Comparing variants of a minibinder against a bacterial DUF1488 protein

The target was a bacterial DUF1488 domain-containing protein.

Target sequence: MYCEAIHCADTRTIRFAIYPDGLDGPRITAHISEAALRGLEDAPLHDDADLAEACEAHFDCIEAKALERYREAPSRPILLEAEDLSACALPH

Starting minibinder sequence: QSNKEIAIILILFLAEAVKELGPENEKEIFKEFMKYVKDNGIIVNITNSEFLKEFEKLVKEKPEKFKDFNEEMKDAILFIYFRFKRKLAQQ

Predicted complex (target, then binder):
Amino acid sequence: MYCEAIHCADTRTIRFAIYPDGLDGPRITAHISEAALRGLEDAPLHDDADLAEACEAHFDCIEAKALERYREAPSRPILLEAEDLSACALPH
Amino acid sequence: QSNKEIAIILILFLAEAVKELGPENEKEIFKEFMKYVKDNGIIVNITNSEFLKEFEKLVKEKPEKFKDFNEEMKDAILFIYFRFKRKLAQQ
């Protein structure tokens, strides 16, 4: 997974794209809070590079949750919080 | 020629296209971008992180070029490039 996340320090979120209809379809922008990303890691995340790496490392699960939210309410803004990602921290 | 010069060329192309067509026409801009890269034989070896870094730098260095760009327009530039990179990886 590439770093496809854009850190938004002003809102303390990271925004990313999902493509519910595939890469030839529309882009839907979603956000995940810094707190949610920090909750996925055992070690502190100190800077933007750490946050982007954490998002990349867990992106399959983050994207799946964002897609779930989109399908439930397509017109609603998507902001993922720590409780939304509890399953993403599970061991293999 | 260099990855920095190529990134600047791509950023400026996307910025002009976003300004002309509007960010709501992202799919049309994406098709124009892919055609531009292909027609000009541009070899793209720039990571998403490098592109983002060059974009942020260019906005700071040439604020007059981006004075009318809101966050949606800036996102369109970045996410069109990211989408392009995903599409290349599928090939």

All structures and binding effects described here were predicted by a model, and none was measured in an experiment.

The first variant, with the binder replacements E26→D and N48→I, was predicted to bind the target about as well as the starting design. In helix 2, E26 had formed a salt bridge with target R27, while the shorter aspartate lay against that residue and hydrogen-bonded to its backbone. In helix 3, isoleucine exchanged the hydrogen bond between N48 and the backbone of target C3 for packing against target Y2 and E4. Gains and losses may have balanced, and the starting design remained the running best.

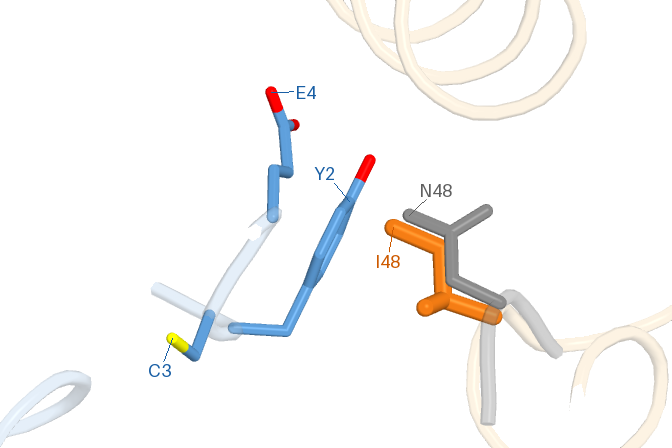
N48→I beside target Y2, C3 and E4, with the old side chain in gray, the new one in orange and target residues in blue. Throughout, dashed lines are the polar contacts of just the one model drawn; a bond that most other predictions lack is treated as absent in the text.

Our model suggested that E71→K with F79→L, both in helix 4, severely hindered recognition of the target. Binder E71 had only grazed target R15, but F79 had rested against target I6, R15, F16, A17 and R27. The variant could not be placed reliably, so its new contacts were unknown. Loss of the broad aromatic ring seemed the likelier cause, although the two replacements were not separated.

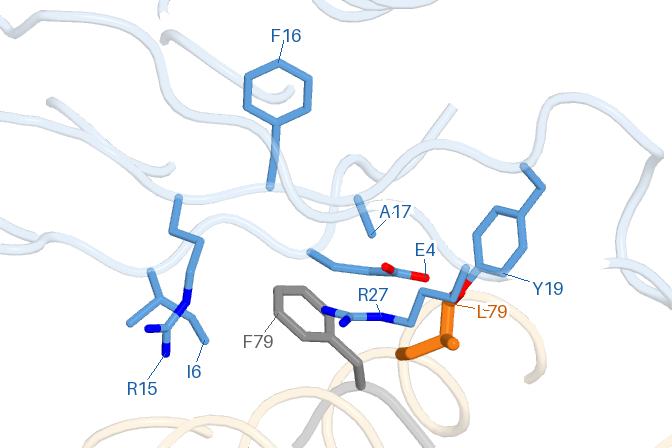
F79→L among target I6, R15, F16, A17 and R27.

When F79→D was tried alone, predicted binding dropped sharply. No dependable bound arrangement emerged, and this time position 79 was solely responsible. Aspartate is small, charged and costly to take out of water, which probably made it a poor substitute for a ring lying across the target's strands.

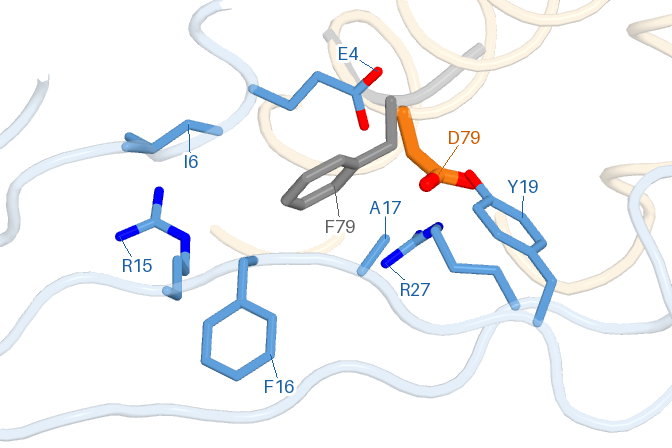
F79→D, laid onto the earlier design's pose, near target I6, R15, F16, A17 and R27.

The variant combining F79→E and Q90→W was computed to bind far worse than the running best. Binder Q90 had made only glancing contact with target L23, and the model could not settle where either new side chain lay. Glutamate reaches farther than aspartate but carries the same charge, so it plausibly met the same difficulty at position 79.

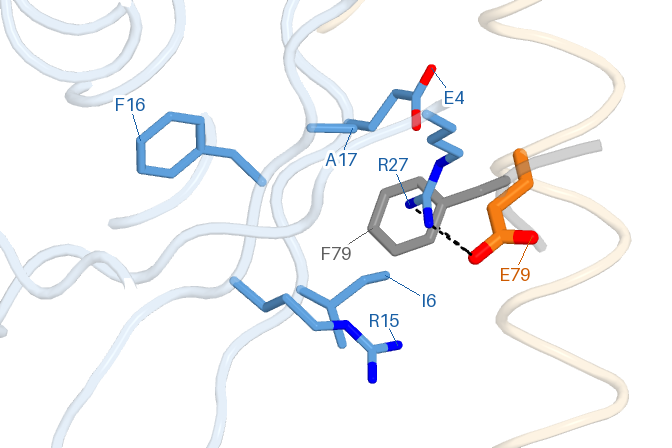
F79→E with target I6, R15, F16, A17 and R27.

According to the model, D75→E together with R86→A greatly weakened recognition. Binder D75 had formed a salt bridge with target R15, while R86 had paired with target E4 and E63 and leaned on Y19 and L23. The variant had no trustworthy placement. Glutamate preserves the charge at position 75, whereas alanine loses both the charge and the reach of arginine, so position 86 was the stronger suspect.

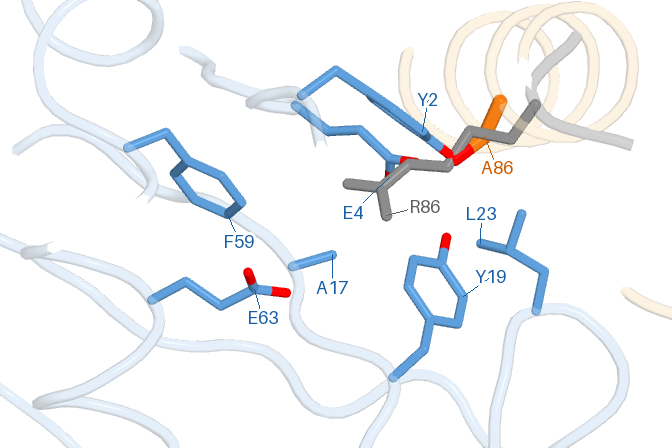
R86→A near target E4, Y19, L23 and E63.

With K27→L, binding rose in the model. The binder's lysine in helix 2 had hydrogen-bonded to the backbone of target D24, and the leucine instead nestled against target G25. Glycine leaves the backbone of this loop accessible, and a nonpolar side chain may have covered it more favorably than a flexible, charged one. This variant became the running best.

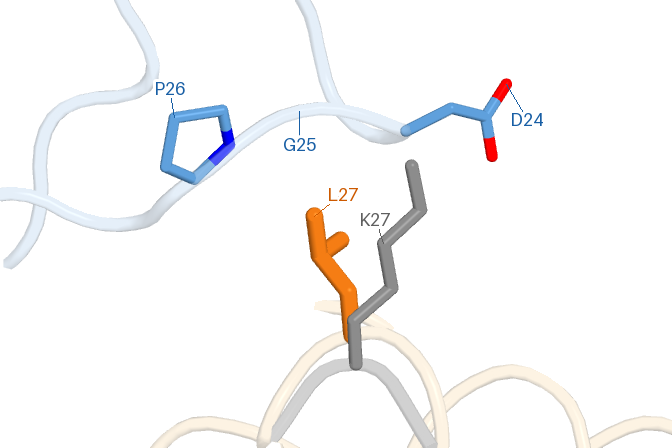
K27→L next to target D24, G25 and P26.

The F82→M, R86→L and K87→Y variant was predicted to bind worse than the new running best. Methionine lost the contact that F82 had made with target Y2. Leucine at position 86 still met target Y19 and L23 but gave up F59 and the salt bridge to E63. Tyrosine at position 87 merely brushed target L23, where lysine had paired with D24. Removing positive charges opposite acidic residues was a plausible cause, though no replacement was isolated.

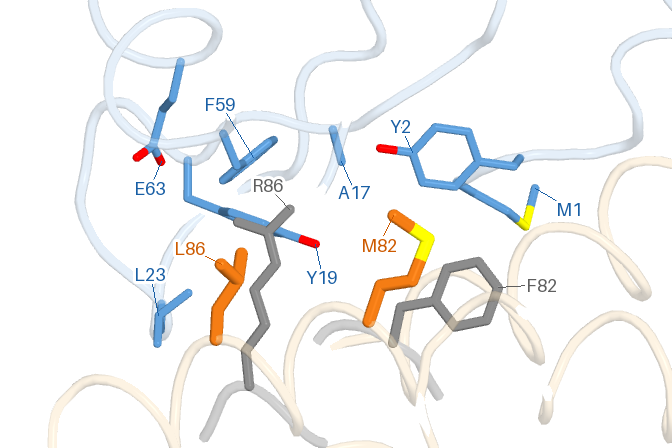
R86→L and F82→M with target Y2, Y19, L23, F59 and E63.

Our model suggested that F30→Y with A76→S enhanced recognition. Both before and after, binder position 30 only skimmed target L23 and D24, and position 76 only skimmed target R27. Each replacement added a hydroxyl group, but the contacts did not explain the gain. Both were carried into the running best alongside L27.

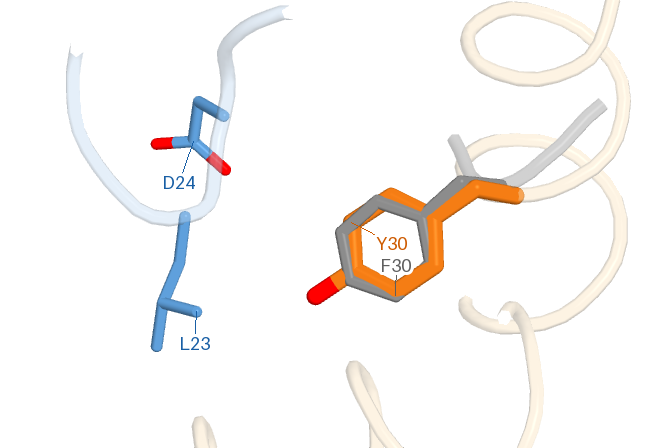
F30→Y beside target L23 and D24.

E26→D, E71→M and F79→K were tried together, and modelled binding fell steeply. With no reliable complex, the fate of the salt bridge between binder E26 and target R27 could not be read. Aspartate at position 26 had been tolerated in the first variant, which cast more suspicion on the lysine. It removed the ring at position 79 and would have brought positive charge near target R15 and R27.

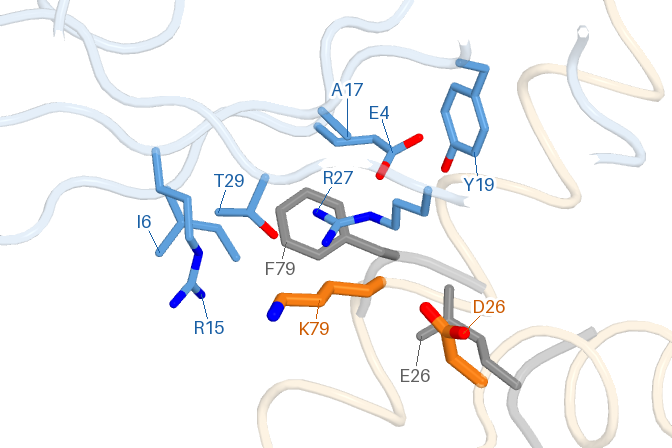
F79→K and E26→D near target I6, R15, A17 and R27.

The Y30→F and T47→S variant was expected to bind about as well as the running best, and it was not kept. Binder position 30 stayed at the fringe of target L23 and D24, and loop position 47 made no lasting contact with either side chain. The tyrosine thus seemed dispensable, hinting that S76 had mattered more in the earlier pair.

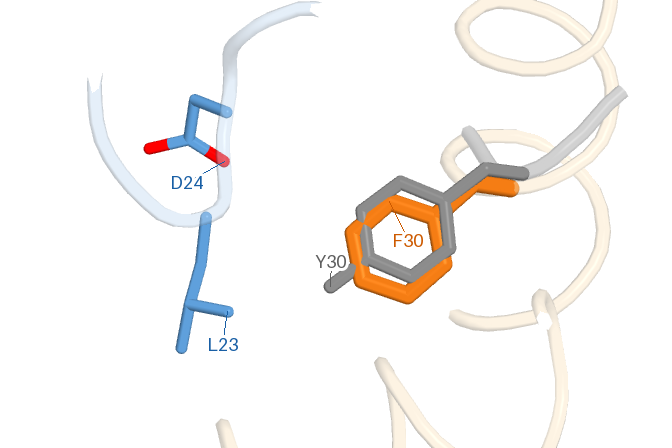
Y30→F beside target L23 and D24.

The model indicated that T47→S with N48→P left recognition essentially unchanged. Binder position 47 again did not engage the target. Proline sat against target Y2 and E4, where asparagine had only lightly met Y2, C3 and E4. As with isoleucine earlier, closer packing at position 48 brought no evident benefit, and the running best stood.

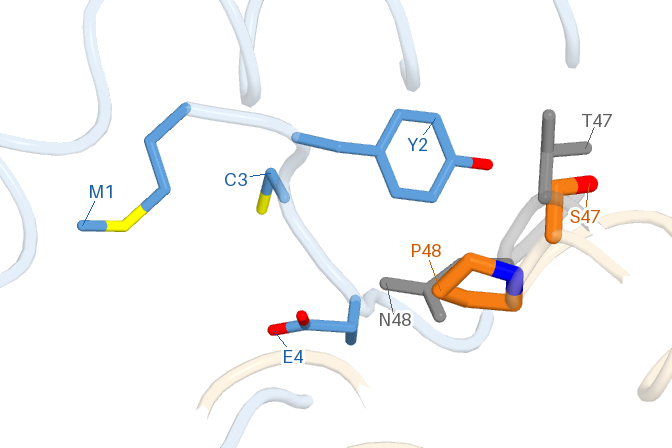
N48→P and T47→S near target M1, Y2, C3 and E4.

After I8→E, E32→L and L88→K, predicted binding held steady. These positions, in binder helices 1, 2 and 4, had no persistent contact with the target before or after. That probably explained why such large changes in charge and polarity mattered so little. None was retained.

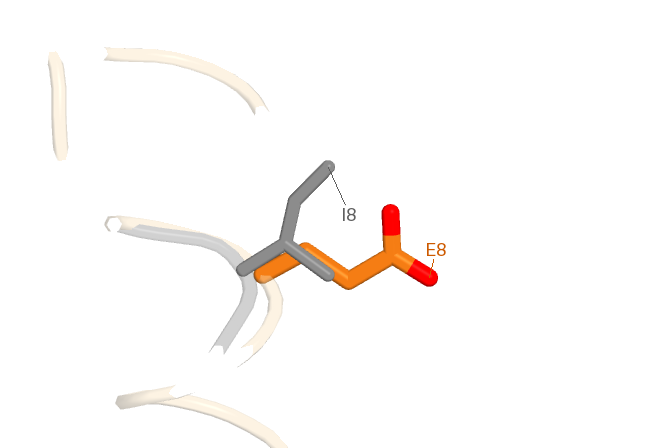
I8→E, with no target residue close enough to be drawn.

The S49→R variant was computed to bind about as well as the running best. Serine in helix 3 had scarcely reached target M1, and the longer arginine lay against target A49. It formed no salt bridge there, which may have been why the added contact did not help. The running best stayed as it was.

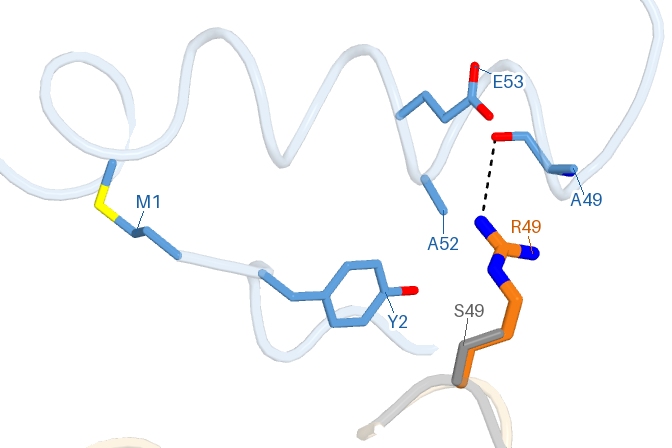
S49→R with target M1, Y2, A49, A52 and E53.

Our model suggested that F79→D with R83→L strongly hindered recognition. Binder R83 had pressed against target Y19 and L23 and hydrogen-bonded to the backbone of L23 and G25, bonds that a leucine side chain cannot make. No credible bound structure was obtained. Because F79→D had been so damaging alone, the cost of losing R83 could not be judged.

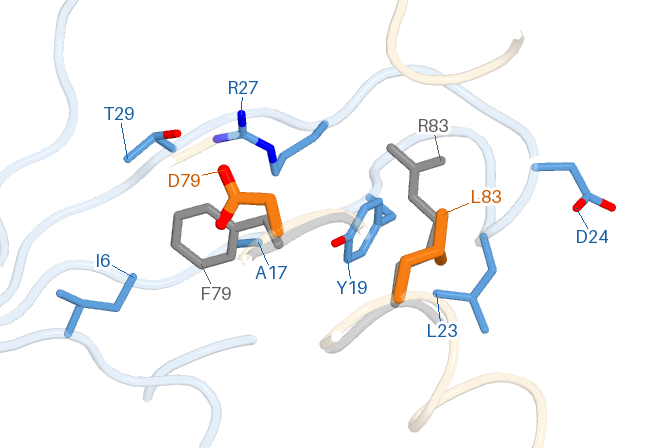
F79→D and R83→L, laid onto the earlier design's pose, near target I6, A17, Y19, L23 and R27.

When E26→V and S76→N were tried, binding dropped far below the running best, per the model. Valine lost the salt bridge to target R27 and hardly reached that residue, while asparagine gained a hydrogen bond to it. Elsewhere, binder R86 lost a hydrogen bond to the backbone of target A17, and binder K87 and Q90 no longer rested on target L23. A neutral hydrogen bond may have been a poor exchange for a charge pair, or the bulkier asparagine may have nudged helix 4.

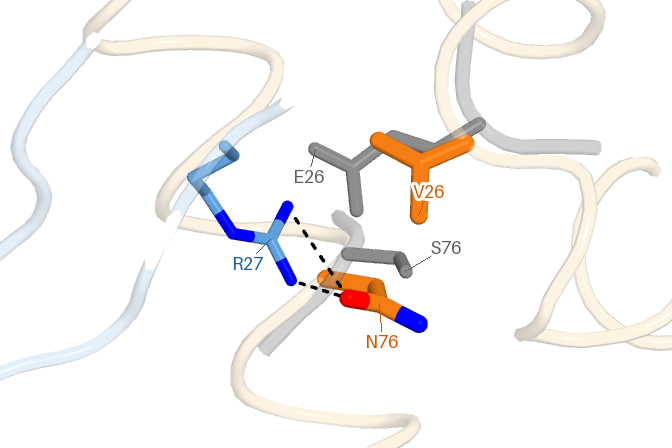
E26→V and S76→N around target R27.

The variant carrying Y30→F, S49→R and L52→K was predicted to bind better. Binder R49 now lay against target C3 and formed a salt bridge with E56. Binder K52 also met target C3 and hydrogen-bonded to the backbone of A5, a residue that leucine had only grazed. Position 30 remained peripheral. Since S49→R alone had made little difference, the gain may have come from the lysine or from the replacements acting together. All three entered the running best.

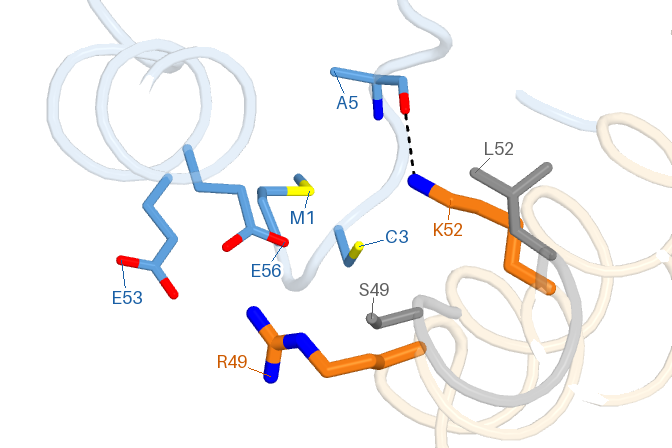
S49→R and L52→K with target C3, A5, E53 and E56.

In the model, E26→W, D75→Y and F79→G together greatly impaired recognition. They removed the acidic side chains that had paired with target R27 and R15, along with the ring that had covered target I6, F16, A17 and R27. Glycine also tends to destabilize helices. The variant could not be positioned with any certainty, and the damage could not be divided among its replacements.

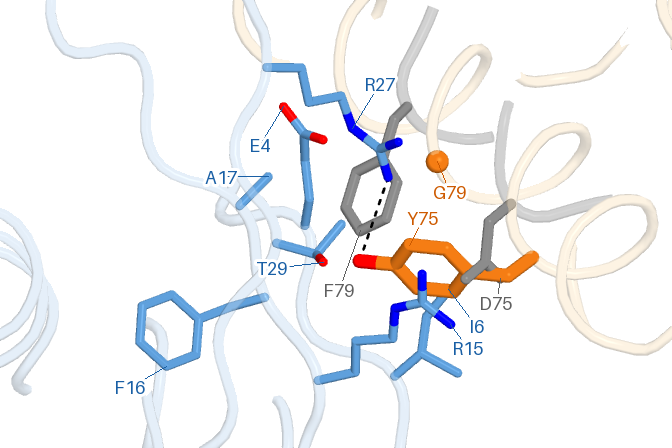
F79→G and D75→Y near target I6, R15, F16, A17 and R27.

The best design overall carried K27→L, S49→R, L52→K and A76→S, with position 30 back at phenylalanine. It was predicted to bind far better than the starting design, and its interface was modelled with confidence.

Final sequence: QSNKEIAIILILFLAEAVKELGPENELEIFKEFMKYVKDNGIIVNITNREFKKEFEKLVKEKPEKFKDFNEEMKDSILFIYFRFKRKLAQQ

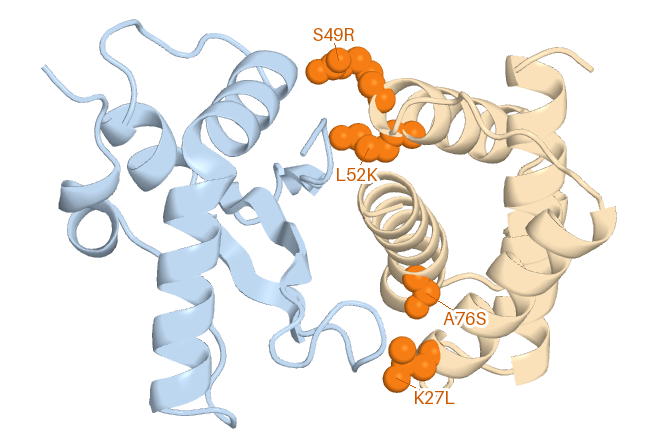
The whole final complex, with the target in pale blue, the binder in pale orange and side chains that differ from the start as orange spheres.

The predictions favored a binder anchored by helix 4, with phenylalanine at position 79 over the target's strands and the hydrophobic L78 and F82 against target I6. Around this center they favored complementary charges. Acidic binder residues faced the target's arginines, E26 pairing with target R27 and both E71 and D75 with target R15. Basic binder residues faced acidic ones, R86 pairing with target E4 and E63 and K87 with target D24, while binder R83 held the backbone of target L23 and G25.

The better-ranked designs added leucine at binder position 27 against the target's loop, and long, positive side chains at positions 49 and 52 near target C3, A5 and E56. They also had a small serine at position 76, although its contribution was never isolated. Replacements at position 48 or away from the interface offered little. Above all, the predictions argued against giving up F79, since every variant with leucine, glycine or a charged residue there fared far worse. They also argued against removing the charges of binder E26 and R86, though that evidence came only from combined replacements.